# Side-chain edits in a minibinder against a Zn-ribbon OB-fold protein

The target was a Zn-ribbon domain-containing OB-fold protein from Pseudomonadota. Its site consisted mainly of strands bearing valines and aromatic residues, bordered by proline-rich loops.

Target sequence: MTTPTDSTPSAAAAPKPTRIAPIVTPDAKDFWEAADREEFIGEKCSDCGRFRFPPRPMCPYCHSLKREYVKLSGYGTVHSWCMPRHPPPFGFREPPIVAVIQLQEGTRFVSNVVGVKLEDMKQDMAVEVIFEPTMGNHKVPVFKPRGQ

Starting 94-residue minibinder: MREKLVDFLVKFTDTSRRNAQEFFDFVVDIYGSPRGFFKDILMQMLWGQPQQSPEAFVEDLTEDSVRAVFRAADNEDPEELEALLSIARELQNQ

Structure prediction before any mutation:
């Protein structure tokens, strides 16, 4: 109890998040509420069964207005990526890696990859979702190398 | 417009041309247009992560709005600014 971290929740709580909160639109409300619970969900067309990102009212494939949300595994592979060369955006110590993630469920998702250096990025490397806090009341799903 | 945005990624991000092409093609496919891709770039400049709604900047892809985003992101690269302004001008002419 008298350890240097005996006030861990208040004094040694995780560093204040510096990532800016996402803008929550009506079409994305369910996605962000799930992310706040650390659940990665996908919007699935009820008529054609295809997943889509970003959330939107009409299926881009069959034009159905019927949709459901499905929990996704959060597993995928890196399809492509880039890292801005300019100074890091507000809230980042180093430039983010922005990537298209091929999800195990067959659709793709644009996100960050964290916990890896740019020179170690490679096509098809395995990644898994994690949820990073923001300065607001929301968490952002991002991806880290999977395994080991 | 495709080549211009791909050239932008190759010049101003650390990526390969193959990665930039795949990134552009996918994002345009899901957002429906090069305009949506450009908005996503601007949003990422400010937030560092993709938004799940590119319509967050539904209005005004004008030179003034691009300058405002560039300034808010504390970006100081004049070549990058001019490339973004050139893209914005071309999109306004569509």
């Amino acid at each position: 109890m008298t350890t240097p971290t005996d006030s861990t929740p208040s004094a040694a709580a995780a560093p204040k998040p510096t990532r800016i909160a996402p803008i929550v639109t009506p079409d994305a409300k369910d996605f962000w509420e799930a992310a706040d619970r650390e659940e990665f969900i996908g919007e699935k067309c009820s008529d054609c069964g295809r997943f889509r990102f970003p959330p939107r009212p009409m299926c881009p494939y069959c034009h159905s207005l019927k949709r459901e949300y499905v929990k996704l595994s959060g597993y995928g592979t890196v399809h492509s990526w880039c890292m801005p060369r300019h100074p890091p955006p507000f809230g980042f110590r180093e430039p983010p890696i922005v990537a298209v993630i091929q999800l195990q469920e067959g659709t793709r998702f644009v996100s960050n990859v964290v916990g890896v250096k740019l020179e170690d990025m490679k096509q098809d490397m395995a990644v898994e979702v994690i949820f990073e806090p923001t300065m607001g009341n929301h968490k952002v799903p991002v991806f880290k190398p999977r395994g080991q | 417009m495709r080549e211009k945005l791909v050239d932008f990624l190759v010049k101003f991000t650390d990526t390969s041309r193959r990665n930039a092409q795949e990134f552009f093609d996918f994002v345009v496919d899901i957002y429906g247009s090069p305009r949506g891709f450009f908005k996503d770039i601007l949003m990422q400049m400010l937030w560092g992560q993709p938004q799940q709604s590119p319509e967050a900047f539904v209005e005004d892809l004008t030179e003034d709005s691009v300058r405002a985003v560039f300034r808010a992101a504390d970006n100081e690269d004049p070549e990058e600014l001019e490339a973004l302004l050139s893209i914005a001008r071309e999109l306004q002419n569509q």

All structures and outcomes here reflect a prediction model's assessment of the interface, and none was measured in a laboratory.

Initially, the loop after the binder's first helix followed target residues Trp81 to Arg85, its second helix lay across the strands, and a later loop reached target Arg19 and Ile23. Each variant was made from, and compared with, the best design so far, termed the incumbent.

## Threonine 13 to phenylalanine

Changing threonine 13 to phenylalanine gave a predicted loss. In the binder's loop, threonine had rested against target Met83 and Pro84, its backbone hydrogen-bonding to Arg85. A bulky ring may fit poorly there, but the variant could not be placed reliably.

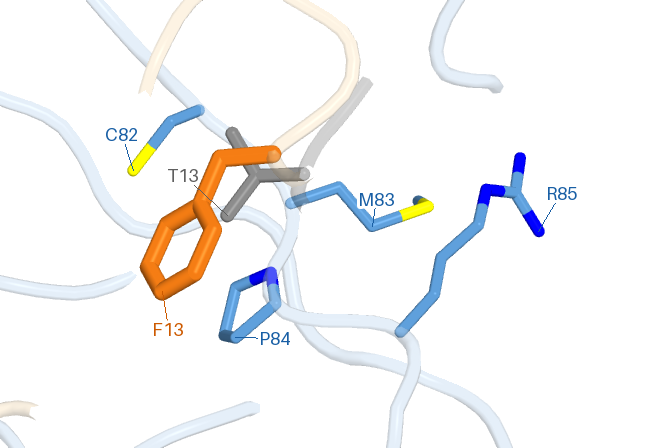
Threonine 13 (gray) to phenylalanine (orange), with target Cys82, Met83, Pro84 and Arg85 in blue. Each close-up shows one of several predicted models, with close polar atoms joined by dashes; the description keeps to bonds found in a majority of the models.

## Glutamate 22 to arginine, phenylalanine 26 to alanine

Together, glutamate 22 to arginine and phenylalanine 26 to alanine produced a large predicted gain, and both second-helix edits were carried forward. Arginine kept glutamate's hydrogen bond to target His79, added one to its backbone, and packed against His79 and Gln123. Alanine retained target Val100 but gave up Arg108 and Val110, while binder Phe23 gained a backbone hydrogen bond to target Ser80. Longer reach, reduced bulk or both may have seated the helix better.

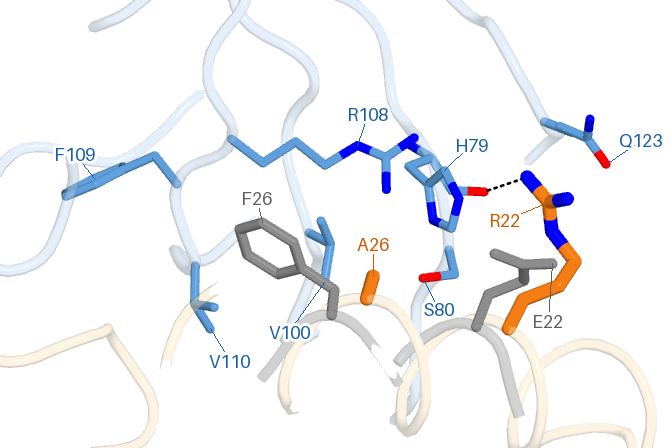
Glutamate 22 to arginine and phenylalanine 26 to alanine, near target His79, Val100 and Gln123.

## Isoleucine 30 to histidine

The edit of isoleucine 30 to histidine was predicted to impair binding. Isoleucine had contacted target Arg108 and, through its backbone, Arg56. Histidine instead met target Phe53 and Val110, hydrogen-bonding to the Phe53 backbone. These contacts apparently did not repay the losses, which included the bond from binder Phe23 to target Ser80.

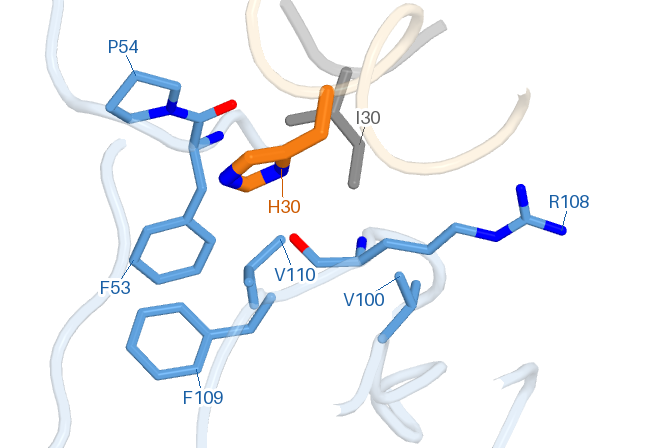
Isoleucine 30 to histidine, beside target Phe53, Arg108 and Val110.

## Phenylalanine 12 to methionine, arginine 22 to threonine, isoleucine 30 to tryptophan

A variant combining phenylalanine 12 to methionine, arginine 22 to threonine and isoleucine 30 to tryptophan was inferior by the score. Methionine preserved backbone pairing with target Arg85 and His86, and tryptophan spread over the patch around target Phe53. Threonine, however, lost the bonds to target His79, and the binder's first loop lost those to target Trp81 and Met83. Broader packing seemingly could not replace these polar contacts.

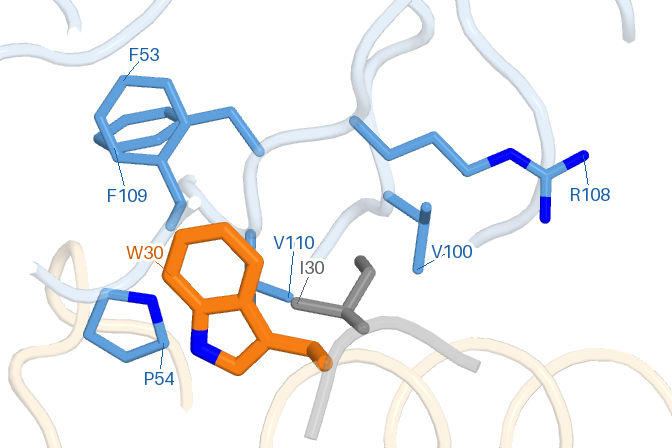
Isoleucine 30 to tryptophan, with target Phe53, Pro54, Arg108 and Val110.

## Phenylalanine 23 to valine, valine 27 to isoleucine, isoleucine 30 to glutamate

A large predicted loss followed from phenylalanine 23 to valine, valine 27 to isoleucine and isoleucine 30 to glutamate. Binder Phe23 had bridged two target strands, Ser80 to Cys82 and Val98 to Val100, whereas binder Val27 had only grazed the surface. No dependable arrangement emerged for the variant. Removing the ring and placing a charge near nonpolar residues were both plausible causes.

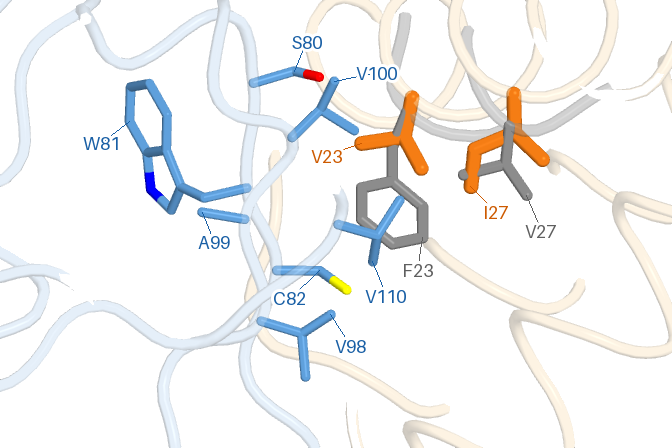
Phenylalanine 23 to valine and valine 27 to isoleucine, over target Trp81, Val98 and Val100.

## Phenylalanine 57 to tryptophan, asparagine 75 to valine

Predicted binding was essentially unchanged by phenylalanine 57 to tryptophan with asparagine 75 to valine, so the incumbent stayed. Tryptophan lost a marginal contact with target Ile23, and valine lay against target Pro87 as asparagine had. Both loop positions appeared tolerant.

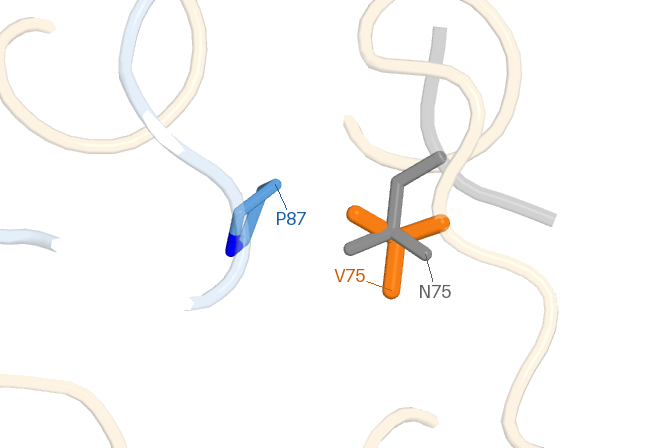
Asparagine 75 to valine, beside target Pro87.

## Phenylalanine 12 to isoleucine, aspartate 14 to proline, asparagine 19 to glutamine

Combining phenylalanine 12 to isoleucine, aspartate 14 to proline and asparagine 19 to glutamine brought a predicted loss. Glutamine still met target Trp81, but isoleucine lost the backbone bond to target His86. Proline, which lacks an amide hydrogen, did not reproduce aspartate's pairing with target Met83. Binder Thr15 also released target Trp81 and Cys82, suggesting a disturbed loop.

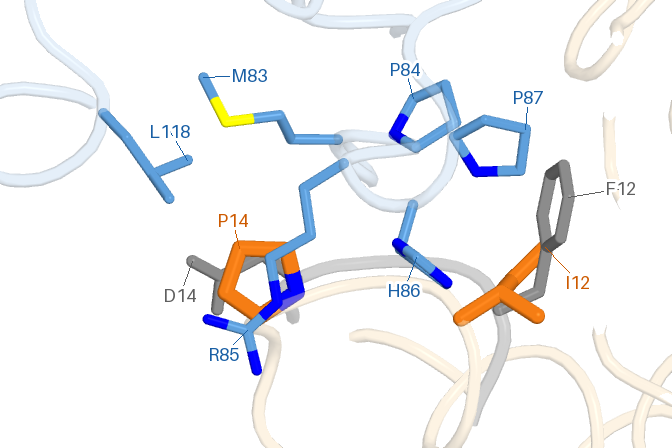
Aspartate 14 to proline and phenylalanine 12 to isoleucine, along target Met83, Arg85 and His86.

## Asparagine 19 to tryptophan, arginine 22 to histidine, aspartate 77 to leucine

The variant with asparagine 19 to tryptophan, arginine 22 to histidine and aspartate 77 to leucine was comparable by the score and was not retained. Tryptophan added a hydrogen bond to the target's Trp81 backbone, and histidine bonded to target Ser80 and Gln123 in place of His79. Leucine made no lasting contact. The new bonds may have offset those lost, including that between binder Asp14 and target Met83.

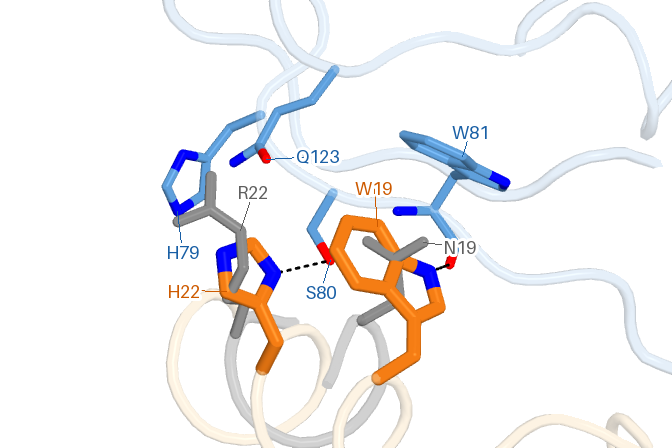
Arginine 22 to histidine and asparagine 19 to tryptophan, with target His79, Ser80, Trp81 and Gln123.

## Threonine 15 to valine, arginine 22 to leucine

Pairing threonine 15 to valine with arginine 22 to leucine was predicted to impair binding. Both original side chains had hydrogen-bonded to the target backbone, at Trp81 and His79 respectively. Their nonpolar replacements could not, and the binder shifted. This strand edge probably suited polar partners, although neither edit was isolated.

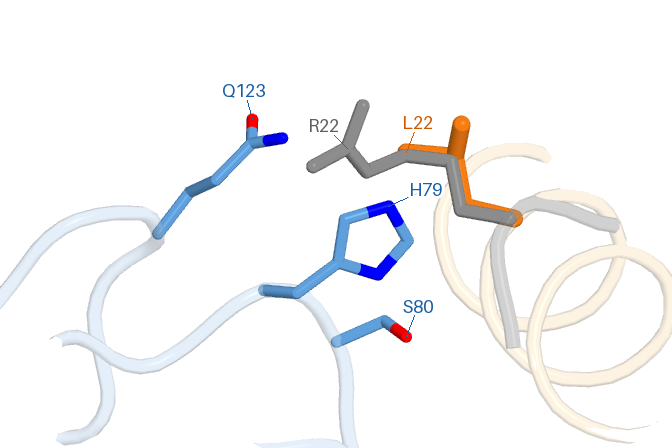
Arginine 22 to leucine, near target His79, Ser80 and Gln123.

## Phenylalanine 12 to threonine, methionine 45 to tryptophan, glutamate 55 to asparagine

Neither a predicted gain nor a loss came from phenylalanine 12 to threonine, methionine 45 to tryptophan and glutamate 55 to asparagine, and the incumbent stood. Threonine kept the backbone bonds to target Arg85 and His86, which evidently needed no ring. Tryptophan exchanged target Val98 for Pro89, while asparagine let go of target Thr25.

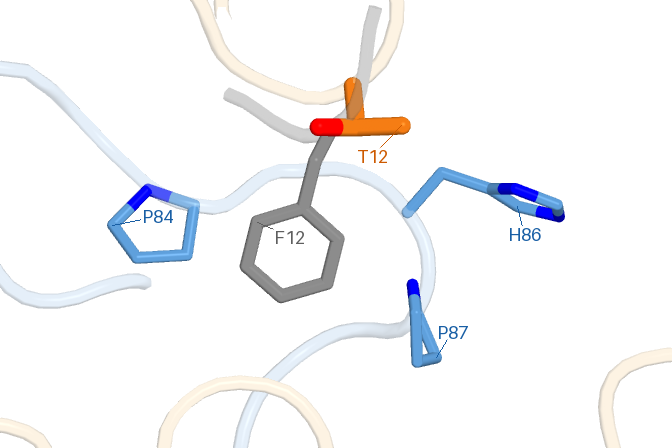
Phenylalanine 12 to threonine, beside target Pro84, His86 and Pro87.

## Tryptophan 47 to glycine

Changing tryptophan 47 to glycine was predicted to improve binding greatly, giving a new incumbent. Neither loop residue did more than brush the target near Ile20. The binder nevertheless repositioned: its Met45 paired backbones with target Phe90, its Gln44 met target Val98, and its Arg18 bonded to target Gln123. Replacing a bulky, little-used side chain with flexible glycine may have let the loop settle.

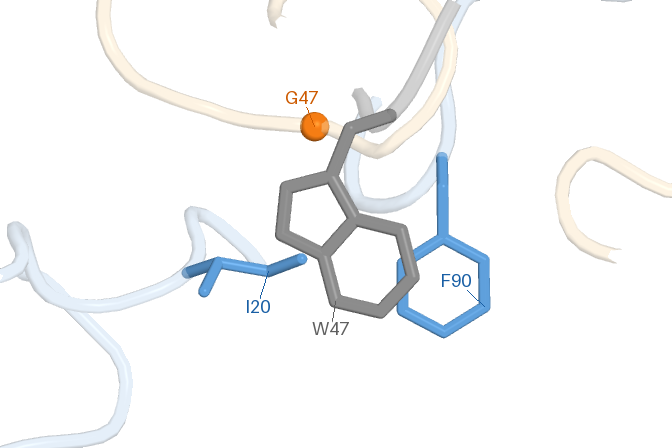
Tryptophan 47 to glycine, with target Ile20 and Phe90.

## Glutamine 44 to tyrosine

The edit of glutamine 44 to tyrosine left the variant far inferior by the score. From the third helix, glutamine had packed against target Val98, whereas tyrosine merely skimmed target Pro89. The bond between binder Met45 and target Phe90 also disappeared, perhaps because the ring displaced its neighbor.

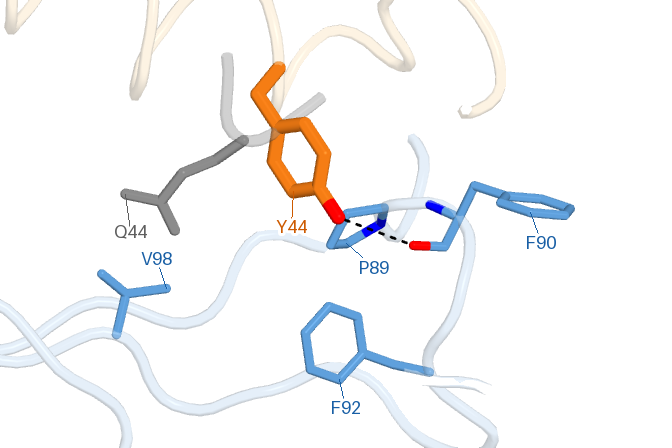
Glutamine 44 to tyrosine, among target Pro89, Phe90, Phe92 and Val98.

## Glutamine 44 to glutamate, serine 53 to proline

Glutamine 44 to glutamate, together with serine 53 to proline, incurred a large predicted loss. Glutamate held no persistent contact, proline loosened serine's contact with target Pro54, and binder Gln49 stopped packing against target Arg19. A charge near target Val98 or a stiffened loop could have been responsible.

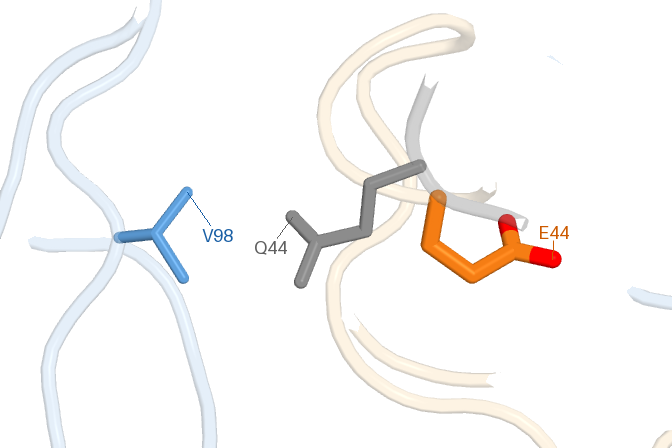
Glutamine 44 to glutamate, near target Val98.

## Arginine 22 to isoleucine, tyrosine 31 to phenylalanine, phenylalanine 57 to leucine

With arginine 22 to isoleucine, tyrosine 31 to phenylalanine and phenylalanine 57 to leucine, the design was inferior by the score. The latter two edits preserved packing against target Pro54 and Ile23 respectively. Isoleucine forfeited the hydrogen bonds to target His79, and binder Phe23 lost its bond to target Ser80, making that edge the likelier source of the loss.

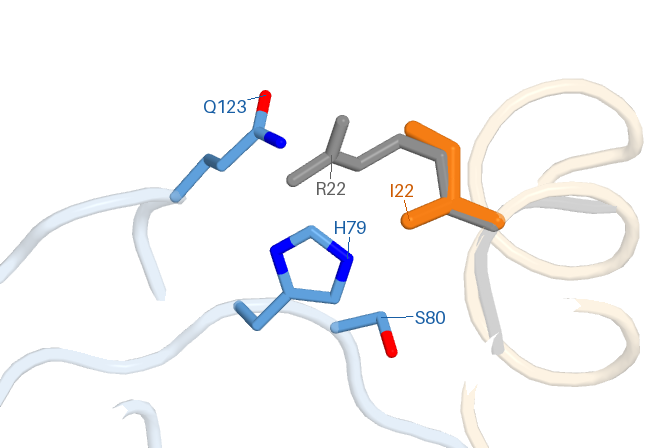
Arginine 22 to isoleucine, beside target His79, Ser80 and Gln123.

## Valine 27 to threonine, aspartate 40 to phenylalanine, aspartate 74 to glycine

A predicted gain accompanied valine 27 to threonine, aspartate 40 to phenylalanine and aspartate 74 to glycine, and all three were kept. Binder positions 27 and 74 remained marginal, but phenylalanine reached from the third helix to target Val110, where aspartate had made no stable contact. Binder Ile30 and Gln51 also gained target Phe53. Added nonpolar packing was a plausible explanation, though no edit could be credited alone.

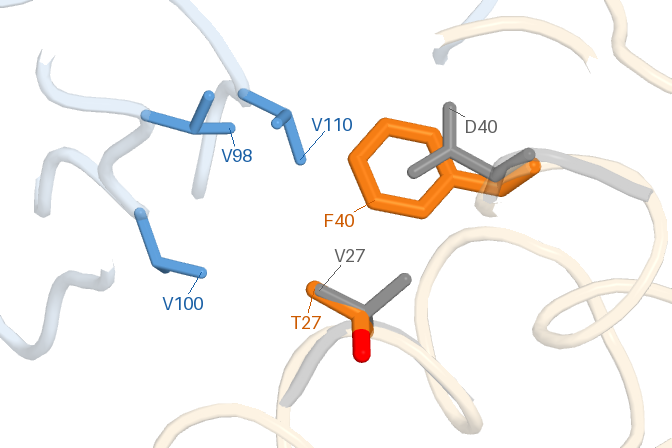
Valine 27 to threonine and aspartate 40 to phenylalanine, over target Val98, Val100 and Val110.

## Arginine 18 to threonine

Changing arginine 18 to threonine left predicted binding about level, and the edit was not adopted. The shorter side chain lost the hydrogen bond to target Gln123, which therefore seemed dispensable.

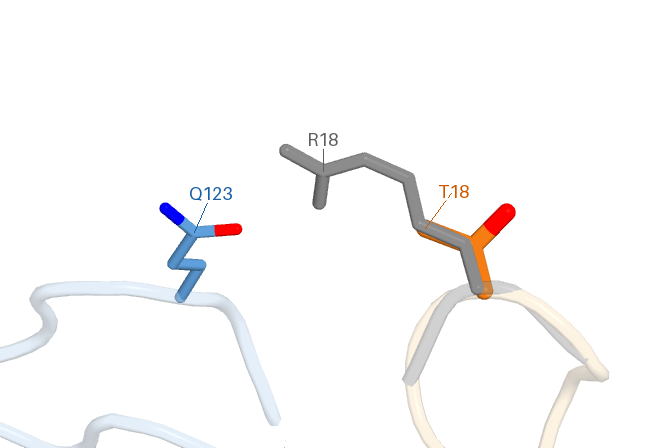
Arginine 18 to threonine, near target Gln123.

## The resulting design and the target's preferences

The best design, far superior to the start by the score, carried glutamate 22 to arginine, phenylalanine 26 to alanine, valine 27 to threonine, aspartate 40 to phenylalanine, tryptophan 47 to glycine and aspartate 74 to glycine. Its interface was predicted with confidence.

Final sequence: MREKLVDFLVKFTDTSRRNAQRFFDATVDIYGSPRGFFKFILMQMLGGQPQQSPEAFVEDLTEDSVRAVFRAAGNEDPEELEALLSIARELQNQ

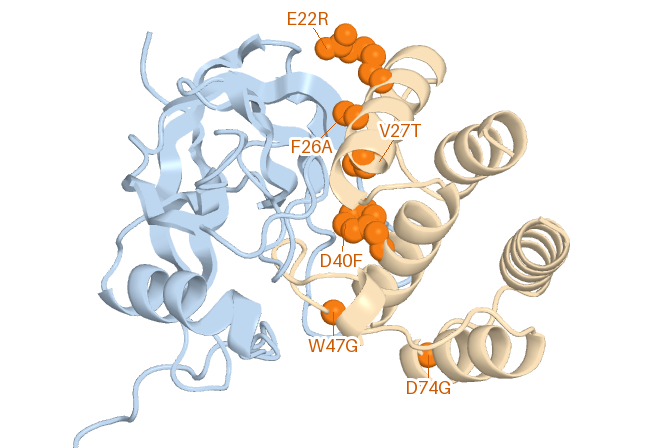
The final complex, with the target pale blue, the binder pale orange and side chains differing from the start as orange spheres.

The predictions favored hydrogen bonding along the target's His79 to Met83 edge, supplied by binder Asp14, Thr15 and Arg22. Histidine at binder position 22 was tolerated in combination, whereas every variant with threonine, leucine or isoleucine there fared worse. Over the target's valines and Phe53, they favored nonpolar cover from binder Phe23, Ile30 and Phe40, alongside a small residue at 26. Most of these preferences were inferred from combined edits. Binder Gln49 to Gln52 also made extensive contacts but were never varied.

Single edits gave the clearest guidance: the predictions favored glycine over tryptophan at binder position 47, and disfavored phenylalanine at 13, histidine at 30 and tyrosine at 44. They supported keeping binder Gln44, although its contact with target Val98 was absent from the final design and could not fully explain that preference. More tentatively, they argued against glutamate at binder positions 30 and 44, and against proline at 14 and 53 in the contacting loops.